# A nanobody against a HicB family antitoxin, replacement by replacement

We begin with a 117-residue nanobody set against a type II toxin-antitoxin system HicB family antitoxin from Actinomycetota. It meets the target with both its CDR loops and its framework.

The target: MNNYTAVCRRSGDWWAVTVPEVKGIHSQVRRLAEAETMAREAIALFLDVASDSFAVTVRPEVPDAEDVLDALRAR

The starting design: EVQLVESGGGLVQPGGSLTLSCAASGFTFSTYTMAWYRQAPGKKRELVAFILPGGSTNYMDSVKGRFTISRDNAKNSVYLQMNSLRAEDTAVYYCAARGYSDPRNSWGQGTLVTVSS

Computed backbone of the complex, before any changes:
Amino acid sequence: MNNYTAVCRRSGDWWAVTVPEVKGIHSQVRRLAEAETMAREAIALFLDVASDSFAVTVRPEVPDAEDVLDALRAR
Amino acid sequence: EVQLVESGGGLVQPGGSLTLSCAASGFTFSTYTMAWYRQAPGKKRELVAFILPGGSTNYMDSVKGRFTISRDNAKNSVYLQMNSLRAEDTAVYYCAARGYSDPRNSWGQGTLVTVSS
Repeated sequence: MNNYTAVCRRSGDWWAVTVPEVKGIHSQVRRLAEAETMAREAIALFLDVASDSFAVTVRPEVPDAEDVLDALRAR
Repeated sequence: EVQLVESGGGLVQPGGSLTLSCAASGFTFSTYTMAWYRQAPGKKRELVAFILPGGSTNYMDSVKGRFTISRDNAKNSVYLQMNSLRAEDTAVYYCAARGYSDPRNSWGQGTLVTVSS
């Protein structure tokens, strides 16, 4: 079973979703909870395979934790 | 029982616009992911855009900003608005539908778009 990665980066009010293993997939979702479904459907459509024949791992990339801790300490 | 019928293809000049339509029947349209693919002569069929049941969309990079996919669940139809057309957009465009856990797409017969002077 193949495993694909849905890399999610915060971009304004959206999460940008890319799949490094499948060239050409660029999308966005309003909520991170939507990322797996978007990526799974995109991969299935790009590769023309069943959407339940592979695994999808969602990898959110968030701001550096130290920057967040610094902001909390200042307030 | 799934039927997808594309229309709207034709000859258009570079920089022009064209709207493709796909009329769907034989399934619960509102729960399916709908997509447009294209195939240029001598090339593999490639995904152009898709739209989820909830309305979220995705586009290949070369068409982003120029093409818009939309759906009308009341009319069981999906559309592809193509603006700023280029010669490399010349292809047969196919409508596709994919239901939950479907092992493969259902396909239309295609509609030809030719972009030429």

Binder residues Y37, L47, F50 and L52 cover a target helix bearing M38, A42 and L45, while binder T33 hydrogen-bonds to that helix's E41. On one side, binder N58 and D61 meet a target strand at S27 and H26. On the other, binder R98 reaches a target loop at D48 and V49.

Every structure and outcome here is computed, not measured. We compare each variant with the parent, the best design so far.

## N58G

Binder N58, in CDR2, rests against target S27. Once N58G is made, the predicted interaction is strengthened. Glycine only grazes the strand, but neighbouring binder Y59 gains a backbone-to-backbone hydrogen bond with target H26. Removing the side chain probably lets the backbones approach. We keep N58G.

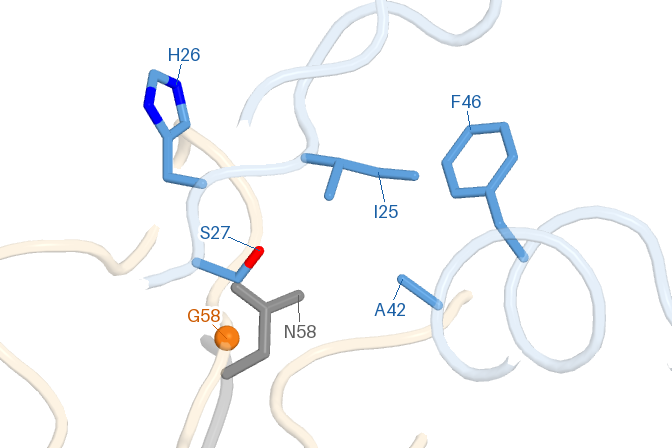
N58G near target H26 and S27, with the old side chain gray, the new residue orange and target residues blue. In every panel, a dashed line is a polar contact in that particular model; the text follows the consensus of the predictions, so the two can differ.

## R98I

In CDR3, binder R98 lies against target A44 and L45, forms a salt bridge with D48 and hydrogen-bonds to the V49 backbone. The R98I variant is predicted to perform far worse than the parent. No reliable binding arrangement emerges, plausibly because isoleucine can make neither polar link.

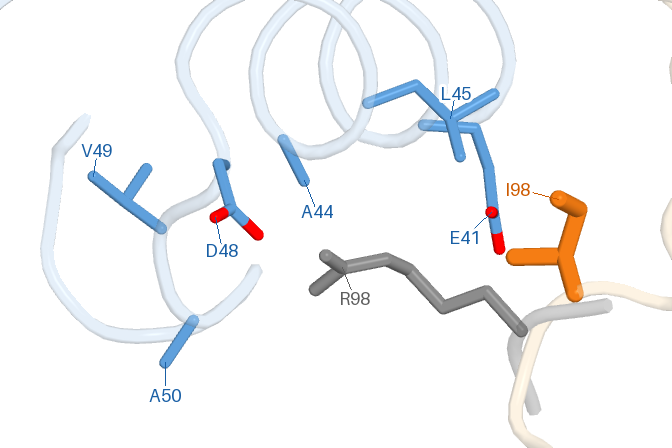
R98I beside target A44, L45, D48 and V49.

## L52I/D102E

Binder L52, in CDR2, contacts target M38 and E41, while D102, in CDR3, grazes target A50. The L52I/D102E variant is expected to bind far more tightly than the parent. I52 keeps the same partners, E102 skims target V49 through S51, and binder L47 loses target F46. These contacts do not explain the gain, and neither replacement is tested alone. We carry both forward.

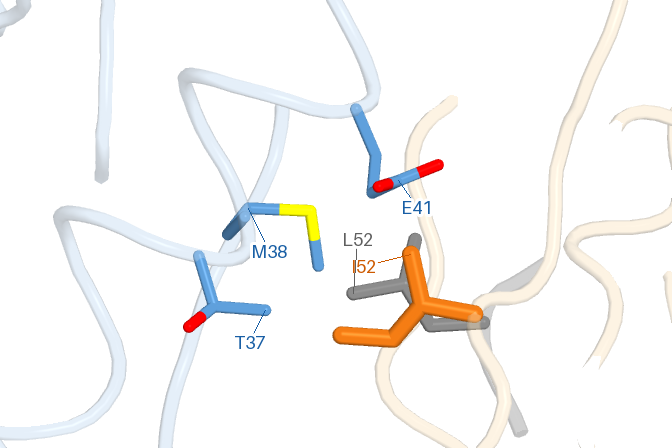
L52I beside target T37, M38 and E41.

## R98A

Now alanine replaces binder R98, the partner of target D48 and V49. The R98A form performs far worse than the parent in the prediction. Alanine retains only target L45, and binder T33 loses its own contact there. A methyl group is presumably too short to reach the loop, and it offers no charge.

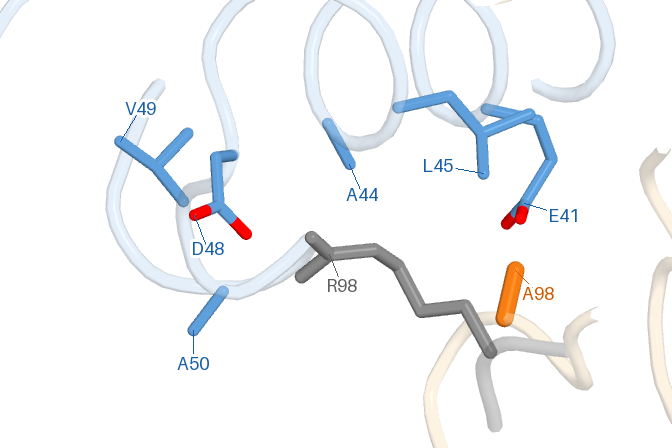
R98A with target A44, L45, D48 and V49.

## S56Q/N105G

Binder S56, in CDR2, brushes target Q28, V29, E34 and M38, and N105, in CDR3, brushes target L45 and D48. Once S56Q/N105G is made, the modelled interaction is severely undermined. Yet Q56 hydrogen-bonds to target E34 and meets M38, binder R104 pairs with target D48, and binder L47 trades target I25 for F46. Glycine may loosen CDR3, or glutamine may fit awkwardly; we cannot separate the two.

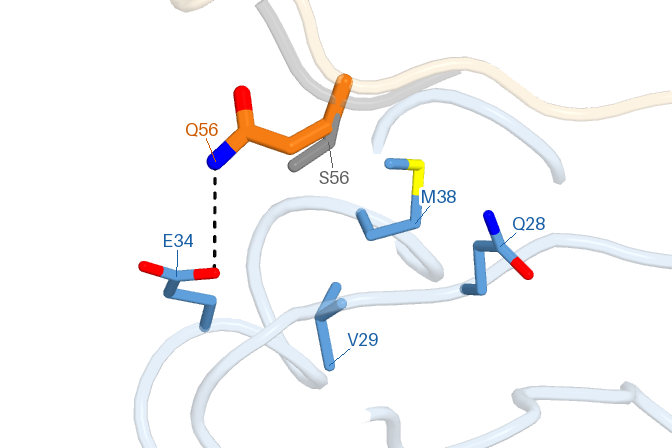
S56Q among target Q28, V29, E34 and M38.

## Y100W/N105P

In the binder's CDR3, Y100 rests on target S51 and D52, and N105 skims target L45 and D48. The Y100W/N105P variant is predicted to perform worse than the parent. Tryptophan adds target T37, R40 and E41, and its backbone hydrogen-bonds with S51. Binder R98, however, switches from target D48 and V49 to E41 and S51. That rearrangement may be the cost, and either replacement could cause it.

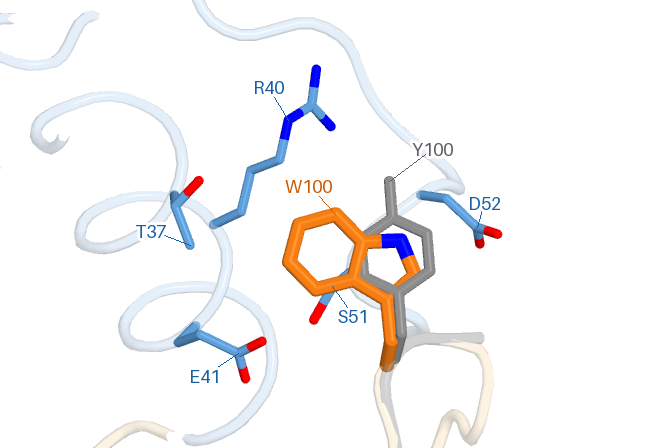
Y100W with target T37, R40, E41, S51 and D52.

## G58T

Binder G58 sits just within reach of target H26 and S27. The G58T variant is expected to bind far less tightly than the parent. Threonine hydrogen-bonds to target S27, but binder A35 and L47 both lose target L45, and L47 also loses I25. A side chain here seems to wedge the surfaces apart.

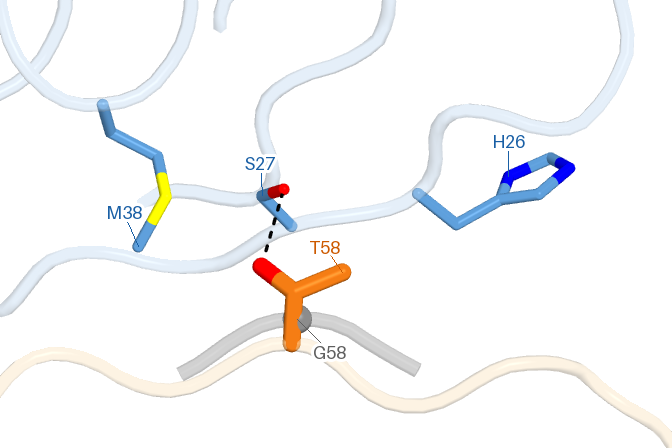
G58T near target H26, S27 and M38.

## R98H

Histidine replaces binder R98, which stretches from target A44 and L45 to D48 and V49. The R98H form is computed to perform far worse than the parent. Of those partners it keeps only L45, and new contacts from binder F50 and M60 do not compensate. Histidine is probably too short and too seldom charged.

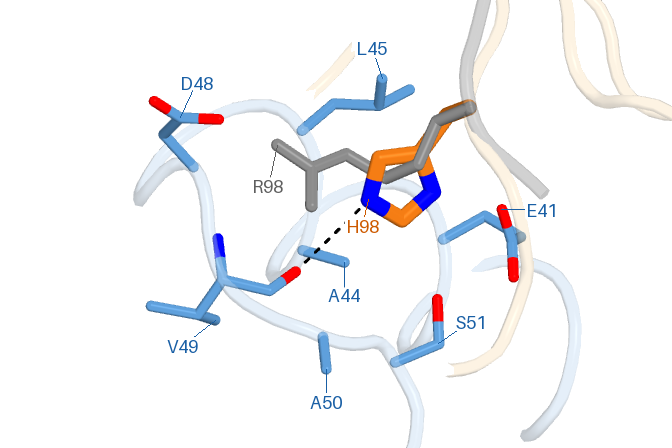
R98H beside target L45, D48 and V49.

## F50W

Binder F50, in CDR2, covers target M38, A42 and L45. Once F50W is made, the predicted interaction is undermined. Tryptophan keeps those partners and reaches target I25, which binder M60 also gains and L47 loses. The larger ring may disturb an already snug fit.

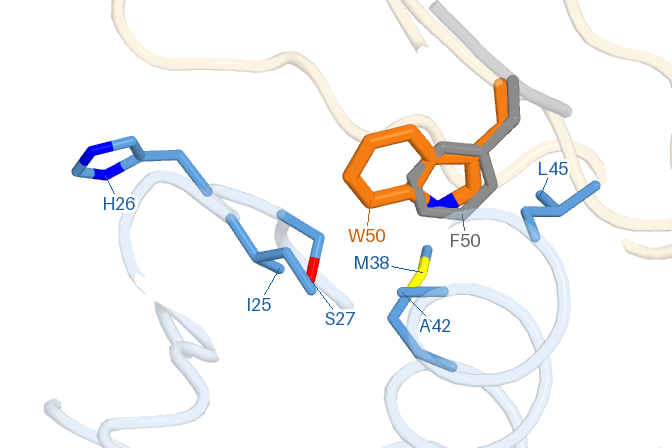
F50W among target I25, M38, A42 and L45.

## F50N

Asparagine now replaces binder F50 over that same patch of target M38, A42 and L45. The F50N variant is predicted to perform far worse than the parent. It cannot be placed on the target with confidence. A small polar side chain likely leaves this hydrophobic surface poorly covered.

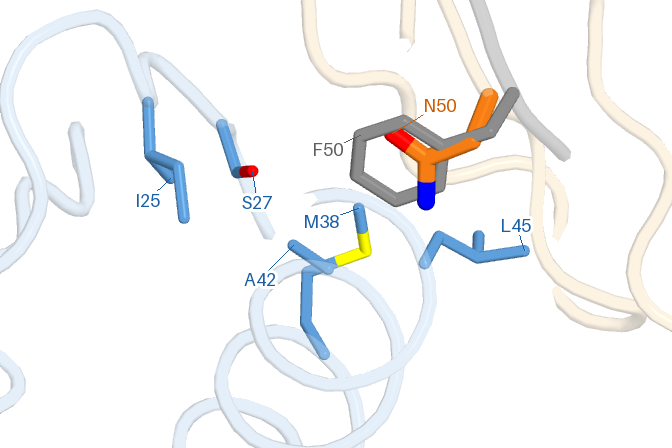
F50N with target M38, A42 and L45.

## I52N/G58Y

Binder I52 contacts target M38 and E41, and binder G58 grazes target H26 and S27. The I52N/G58Y variant is expected to bind far less tightly than the parent. N52 loses M38 and hydrogen-bonds to E41, while binder T33 loses its hold on target E41 and L45. Y58 leans on target S27. Lost hydrophobic cover and crowding at the strand could both contribute.

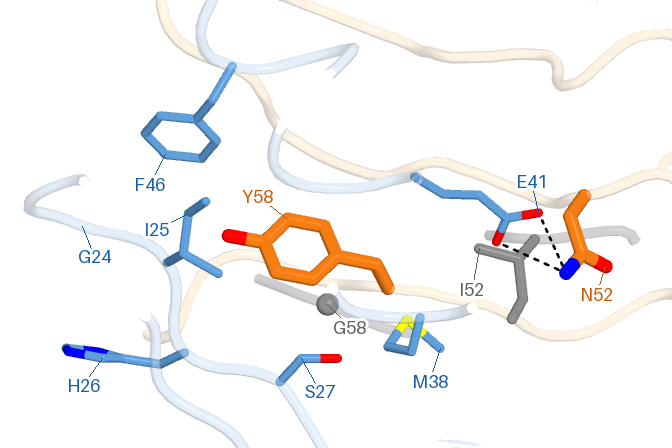
I52N/G58Y near target H26, S27, M38 and E41.

## S56N

We return to binder S56 and its faint contacts with target Q28, V29, E34 and M38. The S56N form is computed to perform better than the parent. Asparagine settles against target V29 and M38, probably filling space that serine leaves open. This variant becomes the parent.

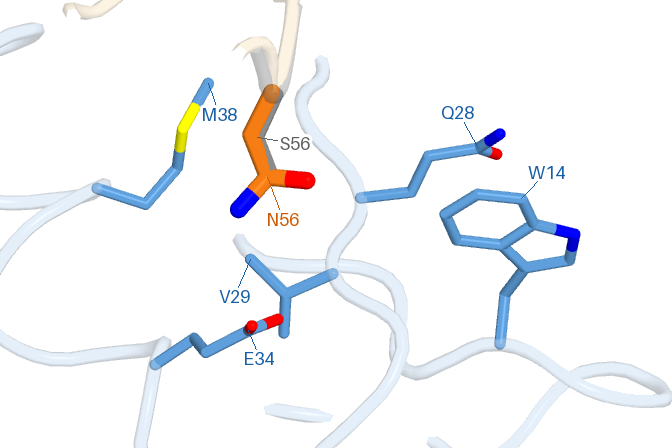
S56N among target Q28, V29, E34 and M38.

## R98N

Next, asparagine replaces binder R98, which links to target D48 and V49. Once R98N is made, the modelled interaction is greatly undermined. N98 keeps only target L45, and binder S101 loses its hydrogen bond to target S51. Binder R104 picks up target D48, but that salt bridge apparently cannot substitute for everything R98 does.

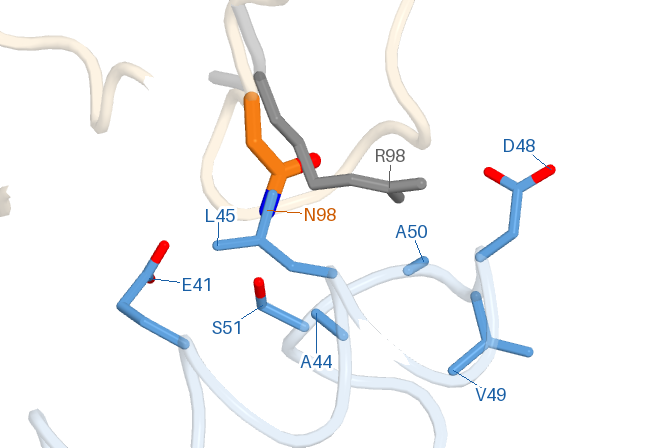
R98N near target L45, D48, V49 and S51.

## S101R

Binder S101, in CDR3, touches target D52 and hydrogen-bonds through its backbone to target S51. The S101R variant is predicted to perform worse than the parent. Arginine keeps both contacts and adds a salt bridge with D52, so the contacts leave the loss unexplained.

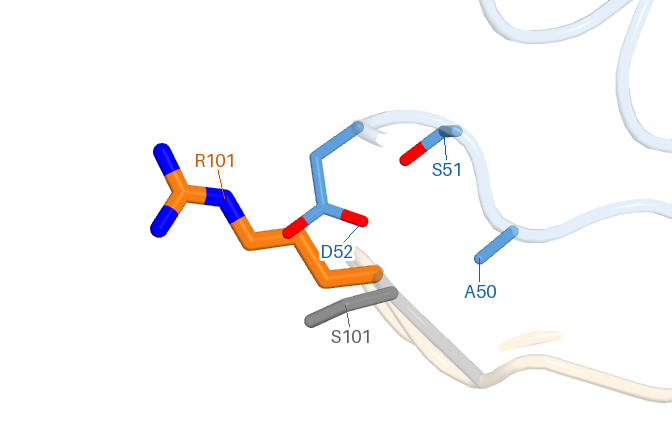
S101R beside target A50, S51 and D52.

## T57Y

Binder T57, in CDR2, lightly touches target H26, S27, Q28 and M38. The T57Y variant is expected to bind less tightly than the parent. Tyrosine lies against target Q28 and hydrogen-bonds to it, while target I25 passes from binder L47 to F50 and M60. That shift may outweigh the new bond.

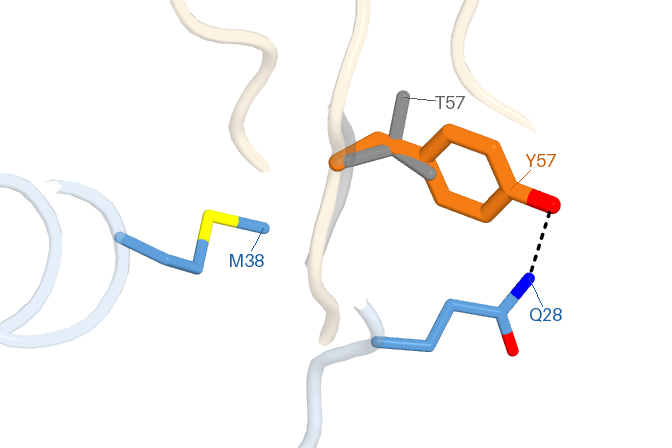
T57Y with target Q28 and M38.

## A35F/R98N

Binder A35, in CDR1, touches target L45, and binder R98 engages target A44, L45, D48 and V49. The A35F/R98N form is computed to perform far worse than the parent. We get no dependable picture of the complex. R98N is already damaging alone, so phenylalanine's share is unknown, though it may crowd L45.

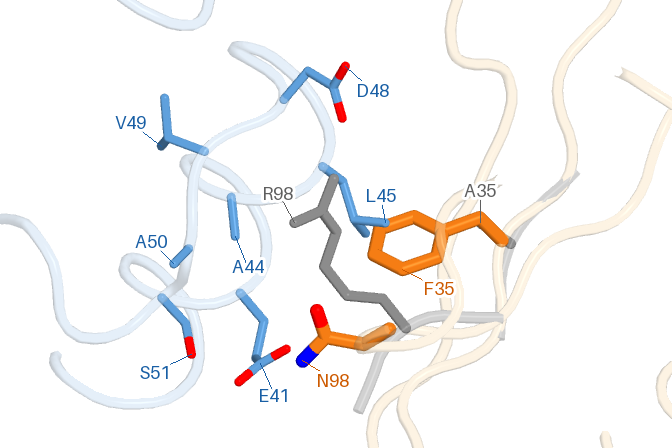
A35F/R98N laid onto the earlier design's pose, with target A44, L45, D48 and V49.

## L52I/S56N/N58G/D102E

The best design overall carries L52I/S56N/N58G/D102E. It is predicted to perform far better than the start, and its interface is modelled with confidence.

Its sequence: EVQLVESGGGLVQPGGSLTLSCAASGFTFSTYTMAWYRQAPGKKRELVAFIIPGGNTGYMDSVKGRFTISRDNAKNSVYLQMNSLRAEDTAVYYCAARGYSEPRNSWGQGTLVTVSS

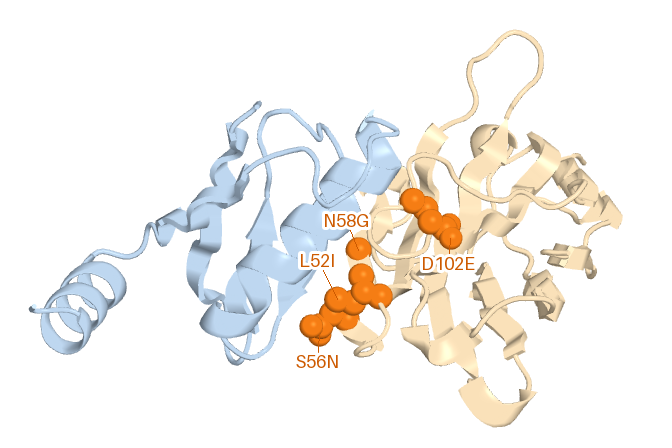
The whole final complex, with the target pale blue, the binder pale orange and side chains that differ from the start as orange spheres.

So what does this target want? Over its M38, A42 and L45, the predictions favor well-fitted hydrophobic cover: phenylalanine at binder position 50, supported by A35, L47 and I52, with hydrogen bonds from binder T33 and Y37 alongside. Isoleucine's advantage over leucine is seen only together with D102E.

At the edges, they favor glycine at binder 58, where the backbone meets the target strand, and asparagine at binder 56, against target V29 and M38. They strongly favor arginine at binder 98, with the length and charge to engage target D48 and V49.

They argue against shortening that arginine, putting a side chain at 58, or making 50 bulkier or small and polar. They also caution against large side chains at binder 57 and 101, where an added hydrogen bond or salt bridge comes with weaker predicted binding.